Researcher: The site on this DUF465 domain-containing protein from Adhaeribacter is mostly helical, with nonpolar side chains lying among polar and charged ones. How does a nanobody cover such a surface without stranding groups that need water or a partner?

The target sequence is: MDKHAKLKELREHLAAFEEETQENNREVAAICQRMLDGKVYGDEANVISQKNSRLKSLEELKIKKRREIKEVESSLQQPLFKS

The starting nanobody is: QVQLVESGGGSVQAGGSLRLSCAASGNTSSIVLMGWFRQAPGKEREGVAALLLSGGRAYYADSVKGRFTVSLDNAKNTVYLQMNSLKPEDTALYYCAAKDPTHTSGNRQTFFFQYWGQGTQVTVSA

Predicted structure:
Amino acid sequence: MDKHAKLKELREHLAAFEEETQENNREVAAICQRMLDGKVYGDEANVISQKNSRLKSLEELKIKKRREIKEVESSLQQPLFKS
Amino acid sequence: QVQLVESGGGSVQAGGSLRLSCAASGNTSSIVLMGWFRQAPGKEREGVAALLLSGGRAYYADSVKGRFTVSLDNAKNTVYLQMNSLKPEDTALYYCAAKDPTHTSGNRQTFFFQYWGQGTQVTVSA
Repeated sequence: MDKHAKLKELREHLAAFEEETQENNREVAAICQRMLDGKVYGDEANVISQKNSRLKSLEELKIKKRREIKEVESSLQQPLFKS
Repeated sequence: QVQLVESGGGSVQAGGSLRLSCAASGNTSSIVLMGWFRQAPGKEREGVAALLLSGGRAYYADSVKGRFTVSLDNAKNTVYLQMNSLKPEDTALYYCAAKDPTHTSGNRQTFFFQYWGQGTQVTVSA
């Protein structure tokens, strides 16, 4: 398997996690703003807990993915000279 | 059970500053959101600010943006409201509130927040 193709795949996964992170943050912000305006129902109130839990999981996934990317990048930095 | 105690209220002239504190005690590990609310005489209670405890994101009512800042001291389980450039319109009883999503949500028709303090008075004179 081409290590450059692997690296591209890993970076695409990380980008998807970053996008989901931003979507969750926007949803929480909208709920919090409505709550401050007095427009929140109970079911929307509990969505914050679900999104917060997912945001924590996403952070762990991004850390793991960044580590995997670093490992593949290191394997591409071979010496120029043979021994 | 969670107990919330507000402090730091007082009287100031317009343009002044105050810092409110909300100390949380008890079984606080499940709290995900804390908020500040206020109620002036003859008016309905209104939201002022909220702080999402994971990640520290803060949200503000339009009437206080740029003037008020909410922050957290995790070691003390205390949320602060720094109020700058105070106006007479900011005069109110200020309440701290906390959201515990593990508390029974079947009571949704009454309150978004499960815990409330008794309030601290802020009075801003012209």

Modeller: The structures and binding outcomes here are all computed estimates, not measurements. Numbering is sequential along each chain, with no antibody scheme. At the start, the binder's framework F37 and CDR3 residues F112 and F113 gather around target M35, while CDR2 reaches target N25, A29 and C32.

Researcher: Should N107P, in the binder's CDR3, bind worse than the starting design?

Modeller: No, it is predicted to bind better, and it becomes the current lead. Neither residue holds a steady target contact, but the backbone of binder Y60 gains a hydrogen bond to target Q33. Proline may help indirectly by restricting the loop.

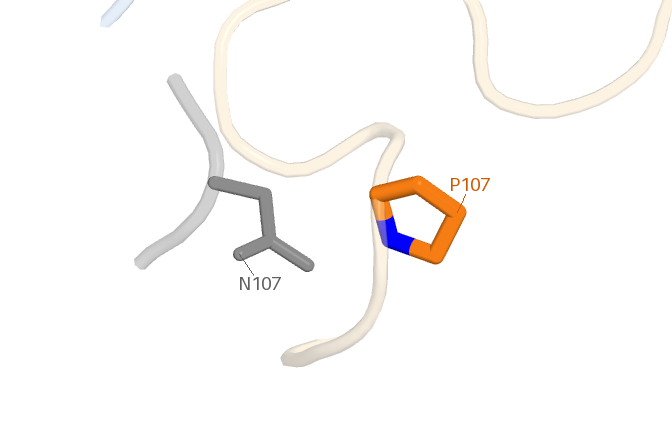
N107P with the old binder laid onto the new pose, old side chain gray and new orange; target residues, blue in close-ups, are too distant to draw here. Here and below, any dashes link polar atoms that lie close in one sampled model; a bond that most other predictions lack is treated as absent in the text.

Researcher: Does G55F in CDR2, together with Q109S in CDR3, outperform the current lead?

Modeller: Yes, by a large predicted margin, and both are carried forward. Where glycine had no stable contact, F55 rests against target L55 and K56, plausibly suiting the leucine and the lysine's hydrocarbon stem. Binder S54 gains a hydrogen bond to target K56, while binder R57 loses its packing against N25. Position 109 has no steady contact either way, but this pair alone cannot divide the credit.

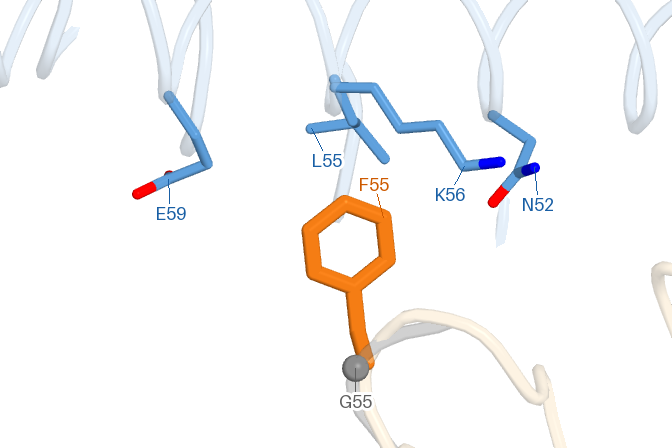
G55F with target N52, L55, K56 and E59.

Researcher: Predict the consequence of L33F, in CDR1, for target engagement.

Modeller: Probably much weaker engagement, so leucine stays. Binder L33 lies against target C32, whereas the variant cannot be placed reliably on the target. The ring may be too bulky, though an uncertain structure cannot establish that.

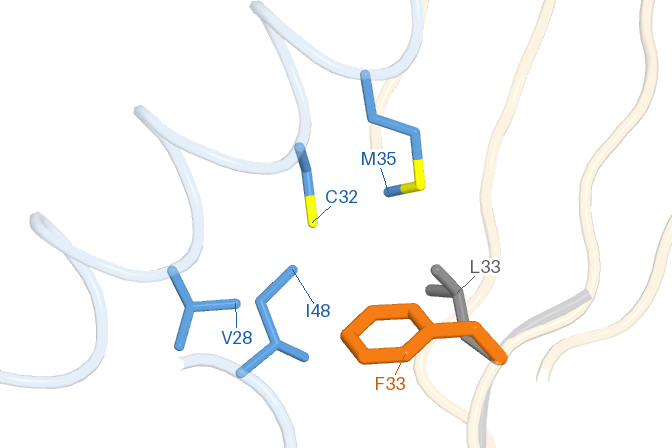
L33F with target V28, C32, M35 and I48.

Researcher: What's the verdict on Y59F, in CDR2?

Modeller: Unfavourable, with far weaker predicted binding, so it is dropped. Both rings cover target A29 and C32. Binder R57 gains a hydrogen bond to the target's N25 backbone, but binder L33 loses C32 and S54 loses its bond to K56. Tyrosine's hydroxyl seems to matter, although its contacts do not show why.

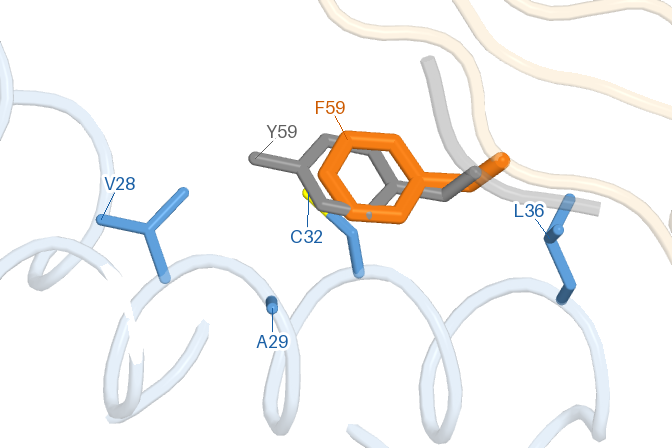
Y59F with target V28, A29, C32 and L36.

Researcher: True or false: K99L, in CDR3, changes binding very little.

Modeller: False; predicted binding improves, and this becomes the current lead. Lysine lay against target A45 and hydrogen-bonded to its backbone. Leucine gives up that bond but touches both A45 and I48, a nonpolar patch that probably suits an uncharged side chain. Binder V32 also gains contact with target N52, and F112 with E44, while binder S54 loses its bond to K56.

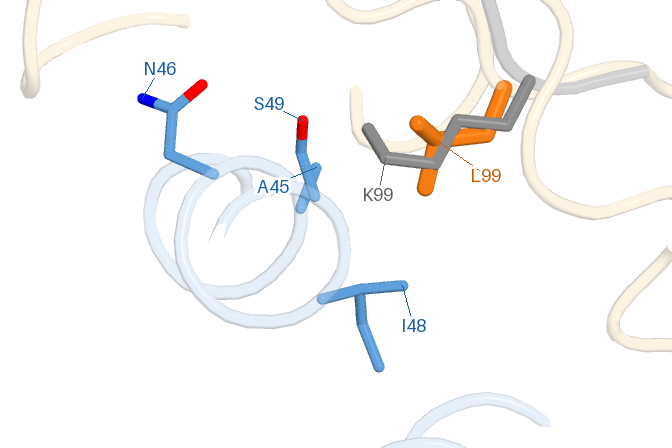
K99L with target A45, N46, I48 and S49.

Researcher: Is F111D, in CDR3, expected to keep, gain or lose binding?

Modeller: It is expected to keep it, and the current lead stands. Both residues only graze target G42, which may be why exchanging a ring for a charge matters so little.

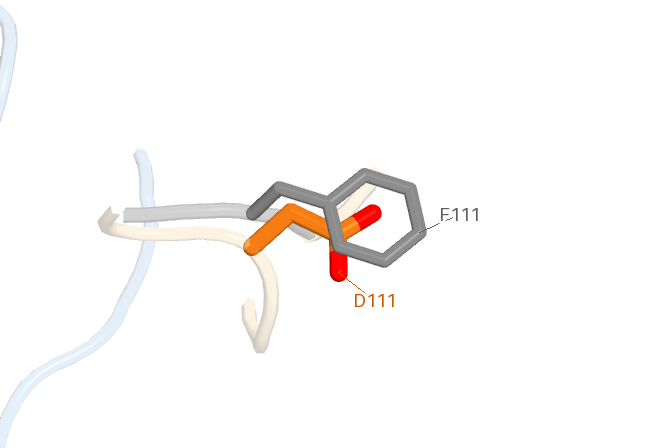
F111D, with no target residue near enough to draw.

Researcher: Should its neighbour F112I bind worse than the current lead?

Modeller: Yes, it is predicted to be worse. Binder F112 spans target I31, M35, V40, E44 and A45, while isoleucine reaches only M35 and A45. Binder L33 also takes over from F37 against M35. The smaller, branched side chain apparently cannot fill the ring's space, so F112 stays.

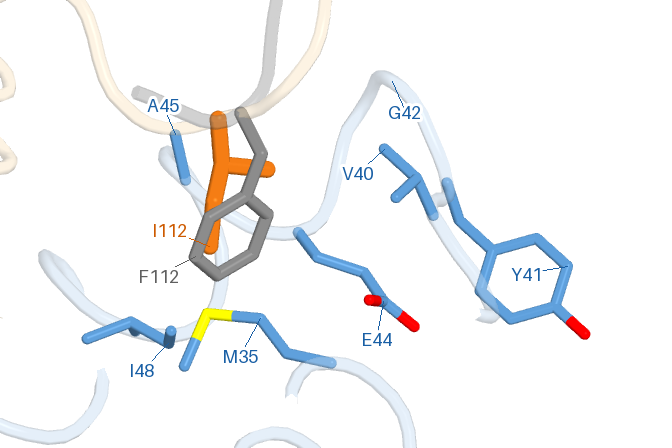
F112I with target M35, V40, Y41, G42, E44, A45 and I48.

Researcher: Does F113R, also in CDR3, outperform the current lead?

Modeller: No, its modelled binding is far worse, and it is set aside. Phenylalanine sits against target M35, whereas arginine merely brushes N46. Binder F112 also loses target I31, V40 and E44, suggesting that a charge here disrupts the surrounding nonpolar cluster.

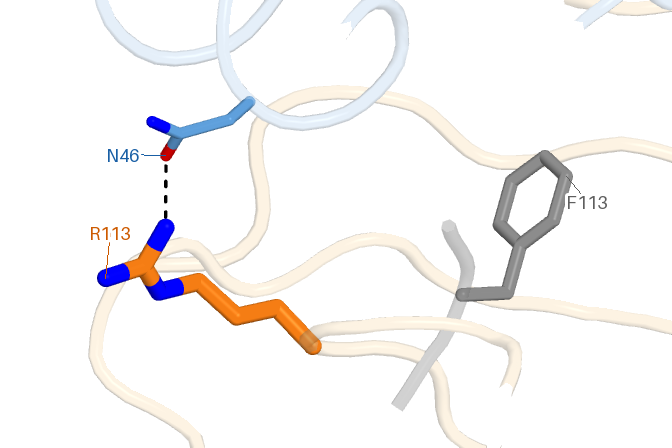
F113R with target N46, the old binder laid onto the new pose.

Researcher: What would T110P, in CDR3, do to engagement?

Modeller: Probably nothing, according to the prediction, and it is not adopted. Neither residue has a lasting target contact, and the loop seems to tolerate proline here.

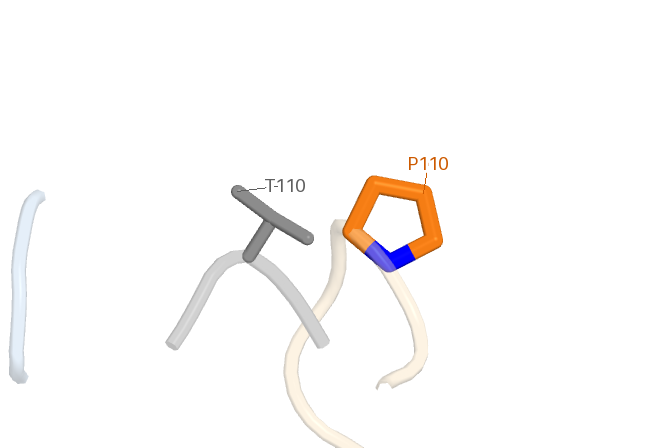
T110P, with no target residue within drawing range.

Researcher: And the verdict on G106S, in the same loop?

Modeller: Neutral, with computed binding about the same. Neither glycine nor serine engages the target steadily, so the added hydroxyl has no evident partner there. Glycine stays.

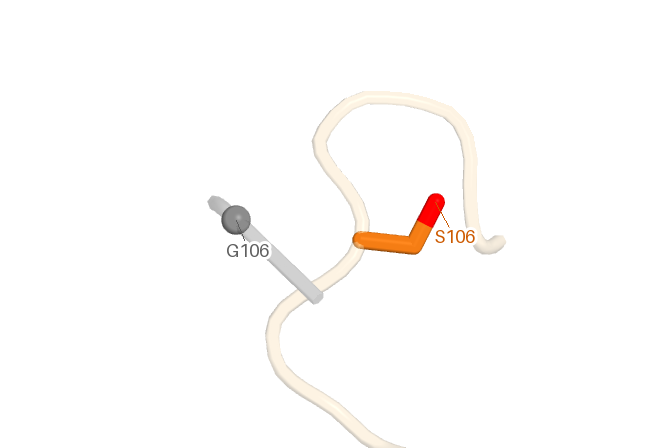
G106S, with no target residue close enough to show.

Researcher: True or false: the CDR2 reversion F55G changes binding very little.

Modeller: False; predicted binding deteriorates, so F55 is retained. Removing the ring removes its contacts with target L55 and K56. Because binder S109 remains, this variant isolates a contribution from the phenylalanine in the earlier pair.

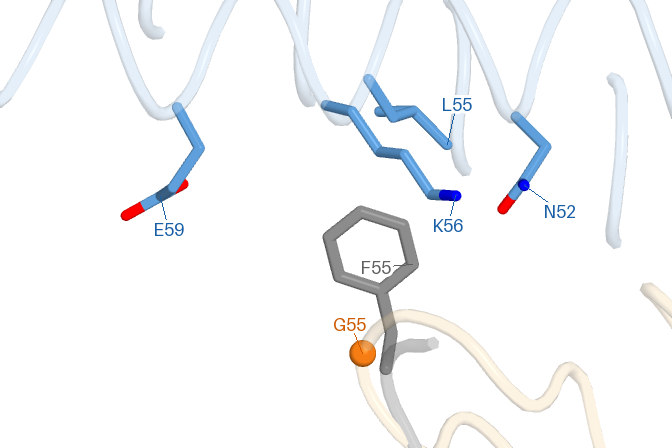
F55G with target N52, L55, K56 and E59.

Researcher: Would P101E with T110P, both in CDR3, keep, gain or lose binding?

Modeller: They are expected to keep it, and neither is adopted. Binder P101 rests on target S49, while glutamate only skims S49 and N52; position 110 still has no steady contact. Binder S105 and S109 gain hydrogen bonds through their backbones to target N46 and G42 respectively, and binder R108 meets Y41. These extra contacts bring no net predicted benefit.

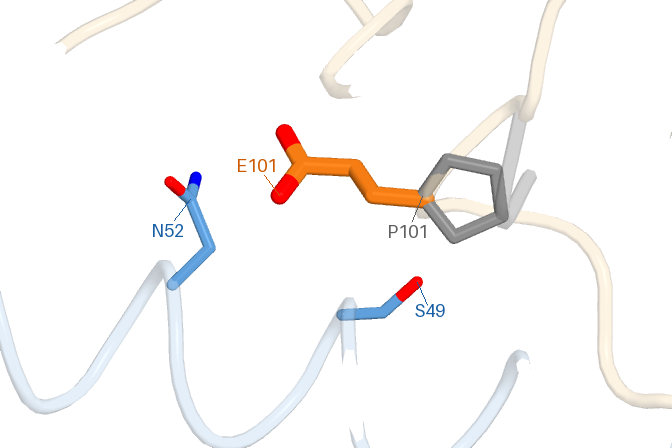
P101E with target S49 and N52.

Researcher: Should P101E paired with F111D bind worse than the current lead?

Modeller: No, the prediction is about the same, so the current lead holds. A backbone hydrogen bond from E101 to target S49 replaces proline's packing. Position 111 loses its faint touch on target G42, whose backbone now bonds with binder S105. These small exchanges may cancel out.

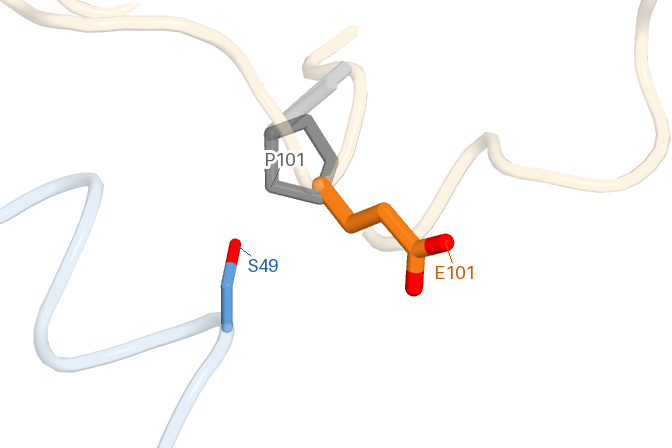
P101E with target S49.

Researcher: Does L99M, in CDR3, outperform the current lead?

Modeller: No, predicted performance is on par, and leucine stays. Methionine covers the same target A45 and I48, consistent with this patch accepting either nonpolar side chain.

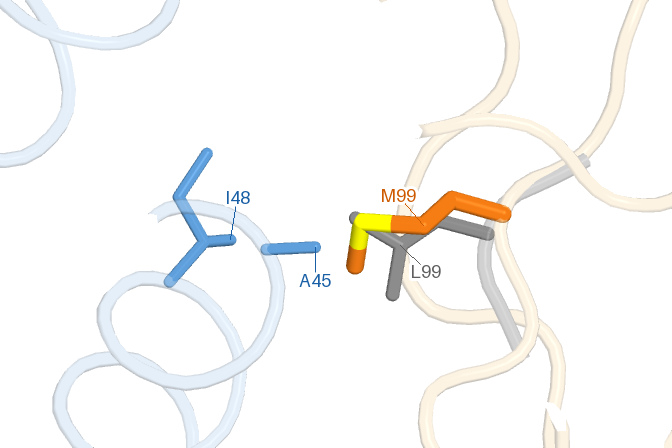
L99M with target A45 and I48.

Researcher: Predict the consequence of Y59F now that the binder carries L99.

Modeller: Weaker engagement is expected, so tyrosine stays. Contact with target A29 and C32 persists, and hydrogen bonds appear from binder S54 to target N52 and K56, and from binder R57 to the N25 backbone. Losing the hydroxyl is unfavourable in both backgrounds, which the contacts leave unexplained.

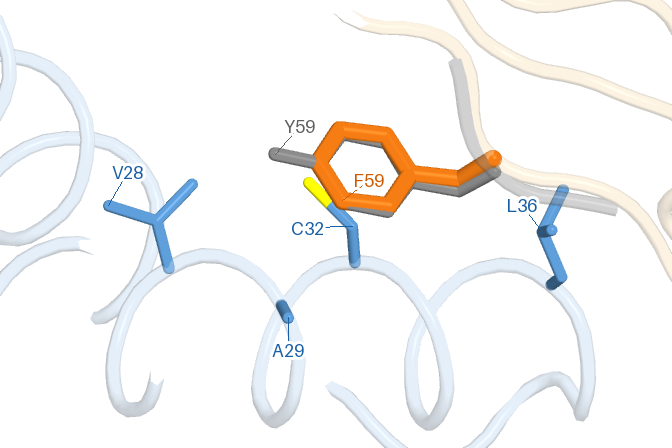
Y59F with target V28, A29, C32 and L36.

Researcher: What's the verdict on F112L, in CDR3?

Modeller: Unfavourable, with weaker modelled binding, and it is not kept. Leucine retains target M35, E44 and A45 but misses I31 and V40. As with isoleucine, being nonpolar seems insufficient without the ring's breadth.

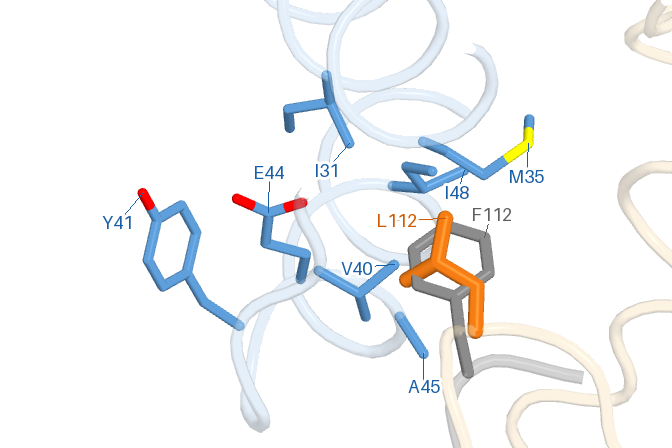
F112L with target I31, M35, V40, Y41, E44, A45 and I48.

Researcher: True or false: P107Y with F113W, both in CDR3, changes binding very little.

Modeller: True, as predicted, and the current lead is unchanged. Position 107 has no firm target contact either way. Tryptophan preserves phenylalanine's contact with target M35, though binder F112 loses I31. An aromatic replacement at 113 thus appears tolerable where arginine is not, although the paired effects could offset each other.

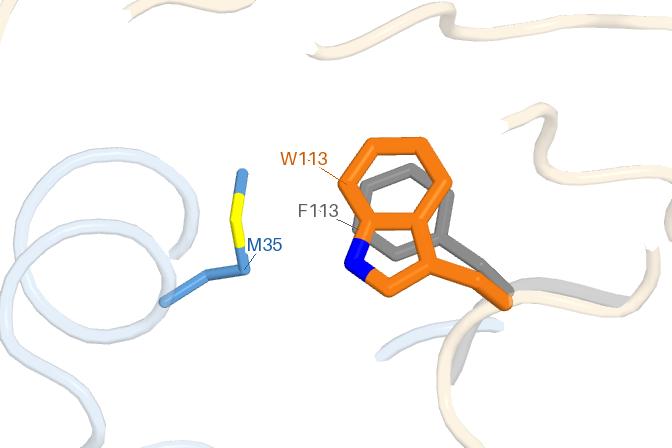
F113W with target M35.

Researcher: Is S54A in CDR2, with F112I in CDR3, likely to keep, gain or lose binding?

Modeller: It is predicted to lose a great deal, and neither is kept. Serine and alanine both just brush target N52 and K56. Isoleucine holds target M35, V40 and A45 and adds Y41 and G42, but loses I31 and E44. Binder L33 again replaces F37 against M35, and binder V32 loses N52. F112I is unfavourable alone; S54A may add to the damage, but is not isolated.

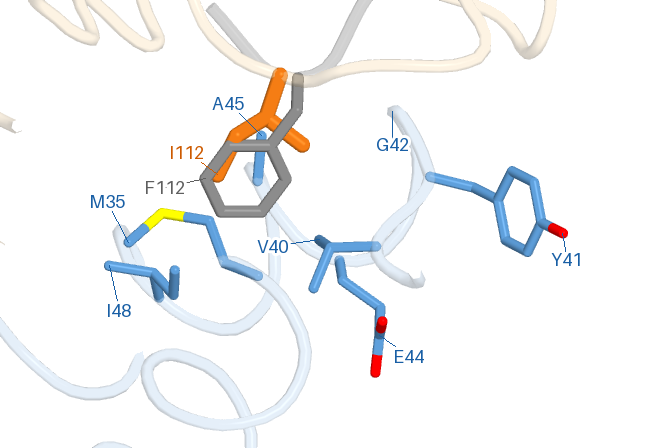
F112I with target M35, V40, Y41, G42, E44, A45 and I48.

Researcher: Should L52K, in CDR2, bind worse than the current lead?

Modeller: Yes, it is predicted to be worse, so leucine stays. Leucine lightly touches target V28, I48 and N52, while lysine hydrogen-bonds to N52. Binder S54 also bonds to N52 and F55 reaches target E59, but binder V32 loses N52. The new bonds may not repay the cost of placing a charge in partly nonpolar surroundings.

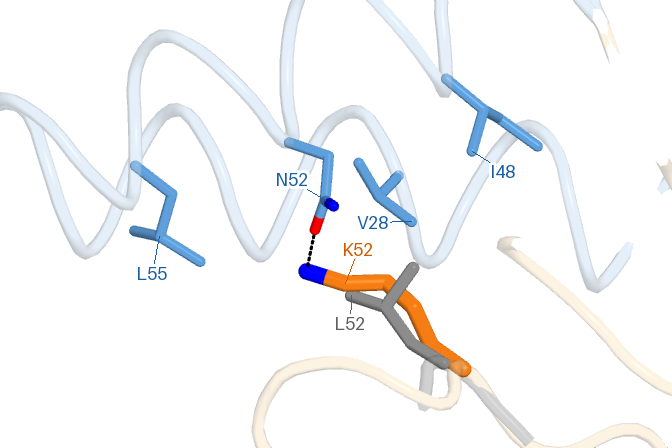
L52K with target V28, I48, N52 and L55.

Researcher: Which design comes out best overall?

Modeller: The one carrying N107P, G55F, Q109S and K99L. It is predicted to bind far better than the start, with a confidently modelled interface.

Its sequence is: QVQLVESGGGSVQAGGSLRLSCAASGNTSSIVLMGWFRQAPGKEREGVAALLLSFGRAYYADSVKGRFTVSLDNAKNTVYLQMNSLKPEDTALYYCAALDPTHTSGPRSTFFFQYWGQGTQVTVSA

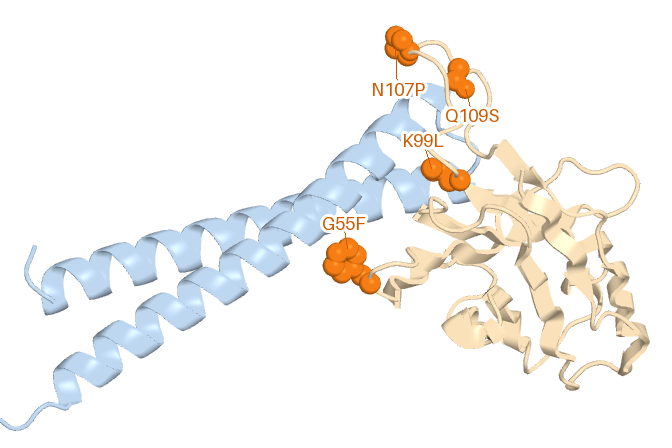
The whole final complex, target pale blue and binder pale orange, with side chains that differ from the start as orange spheres.

Researcher: What does this target want from a binder?

Modeller: The predictions favor nonpolar cover around target M35, supplied by binder F37, F112 and F113. Position 112 does best with phenylalanine, and 113 appears to need an aromatic ring. They also favor leucine or methionine at binder 99 against target A45 and I48, phenylalanine at 55 against target L55 and K56, and binder L33 and Y59 over target C32. Hydrogen bonds accompany this packing, from the backbones of binder G47 and Y60 to target L36 and Q33, and from binder R57 and T104 to target N25 and N46.

Proline at binder 107 is favored over asparagine without a steady contact, while 101, 106, 110 and 111 tolerate the replacements tried. The predictions argue against smaller aliphatic side chains at 112, positive charge at 52, 99 or 113, phenylalanine at 33, and removing either the ring at 55 or the hydroxyl at 59.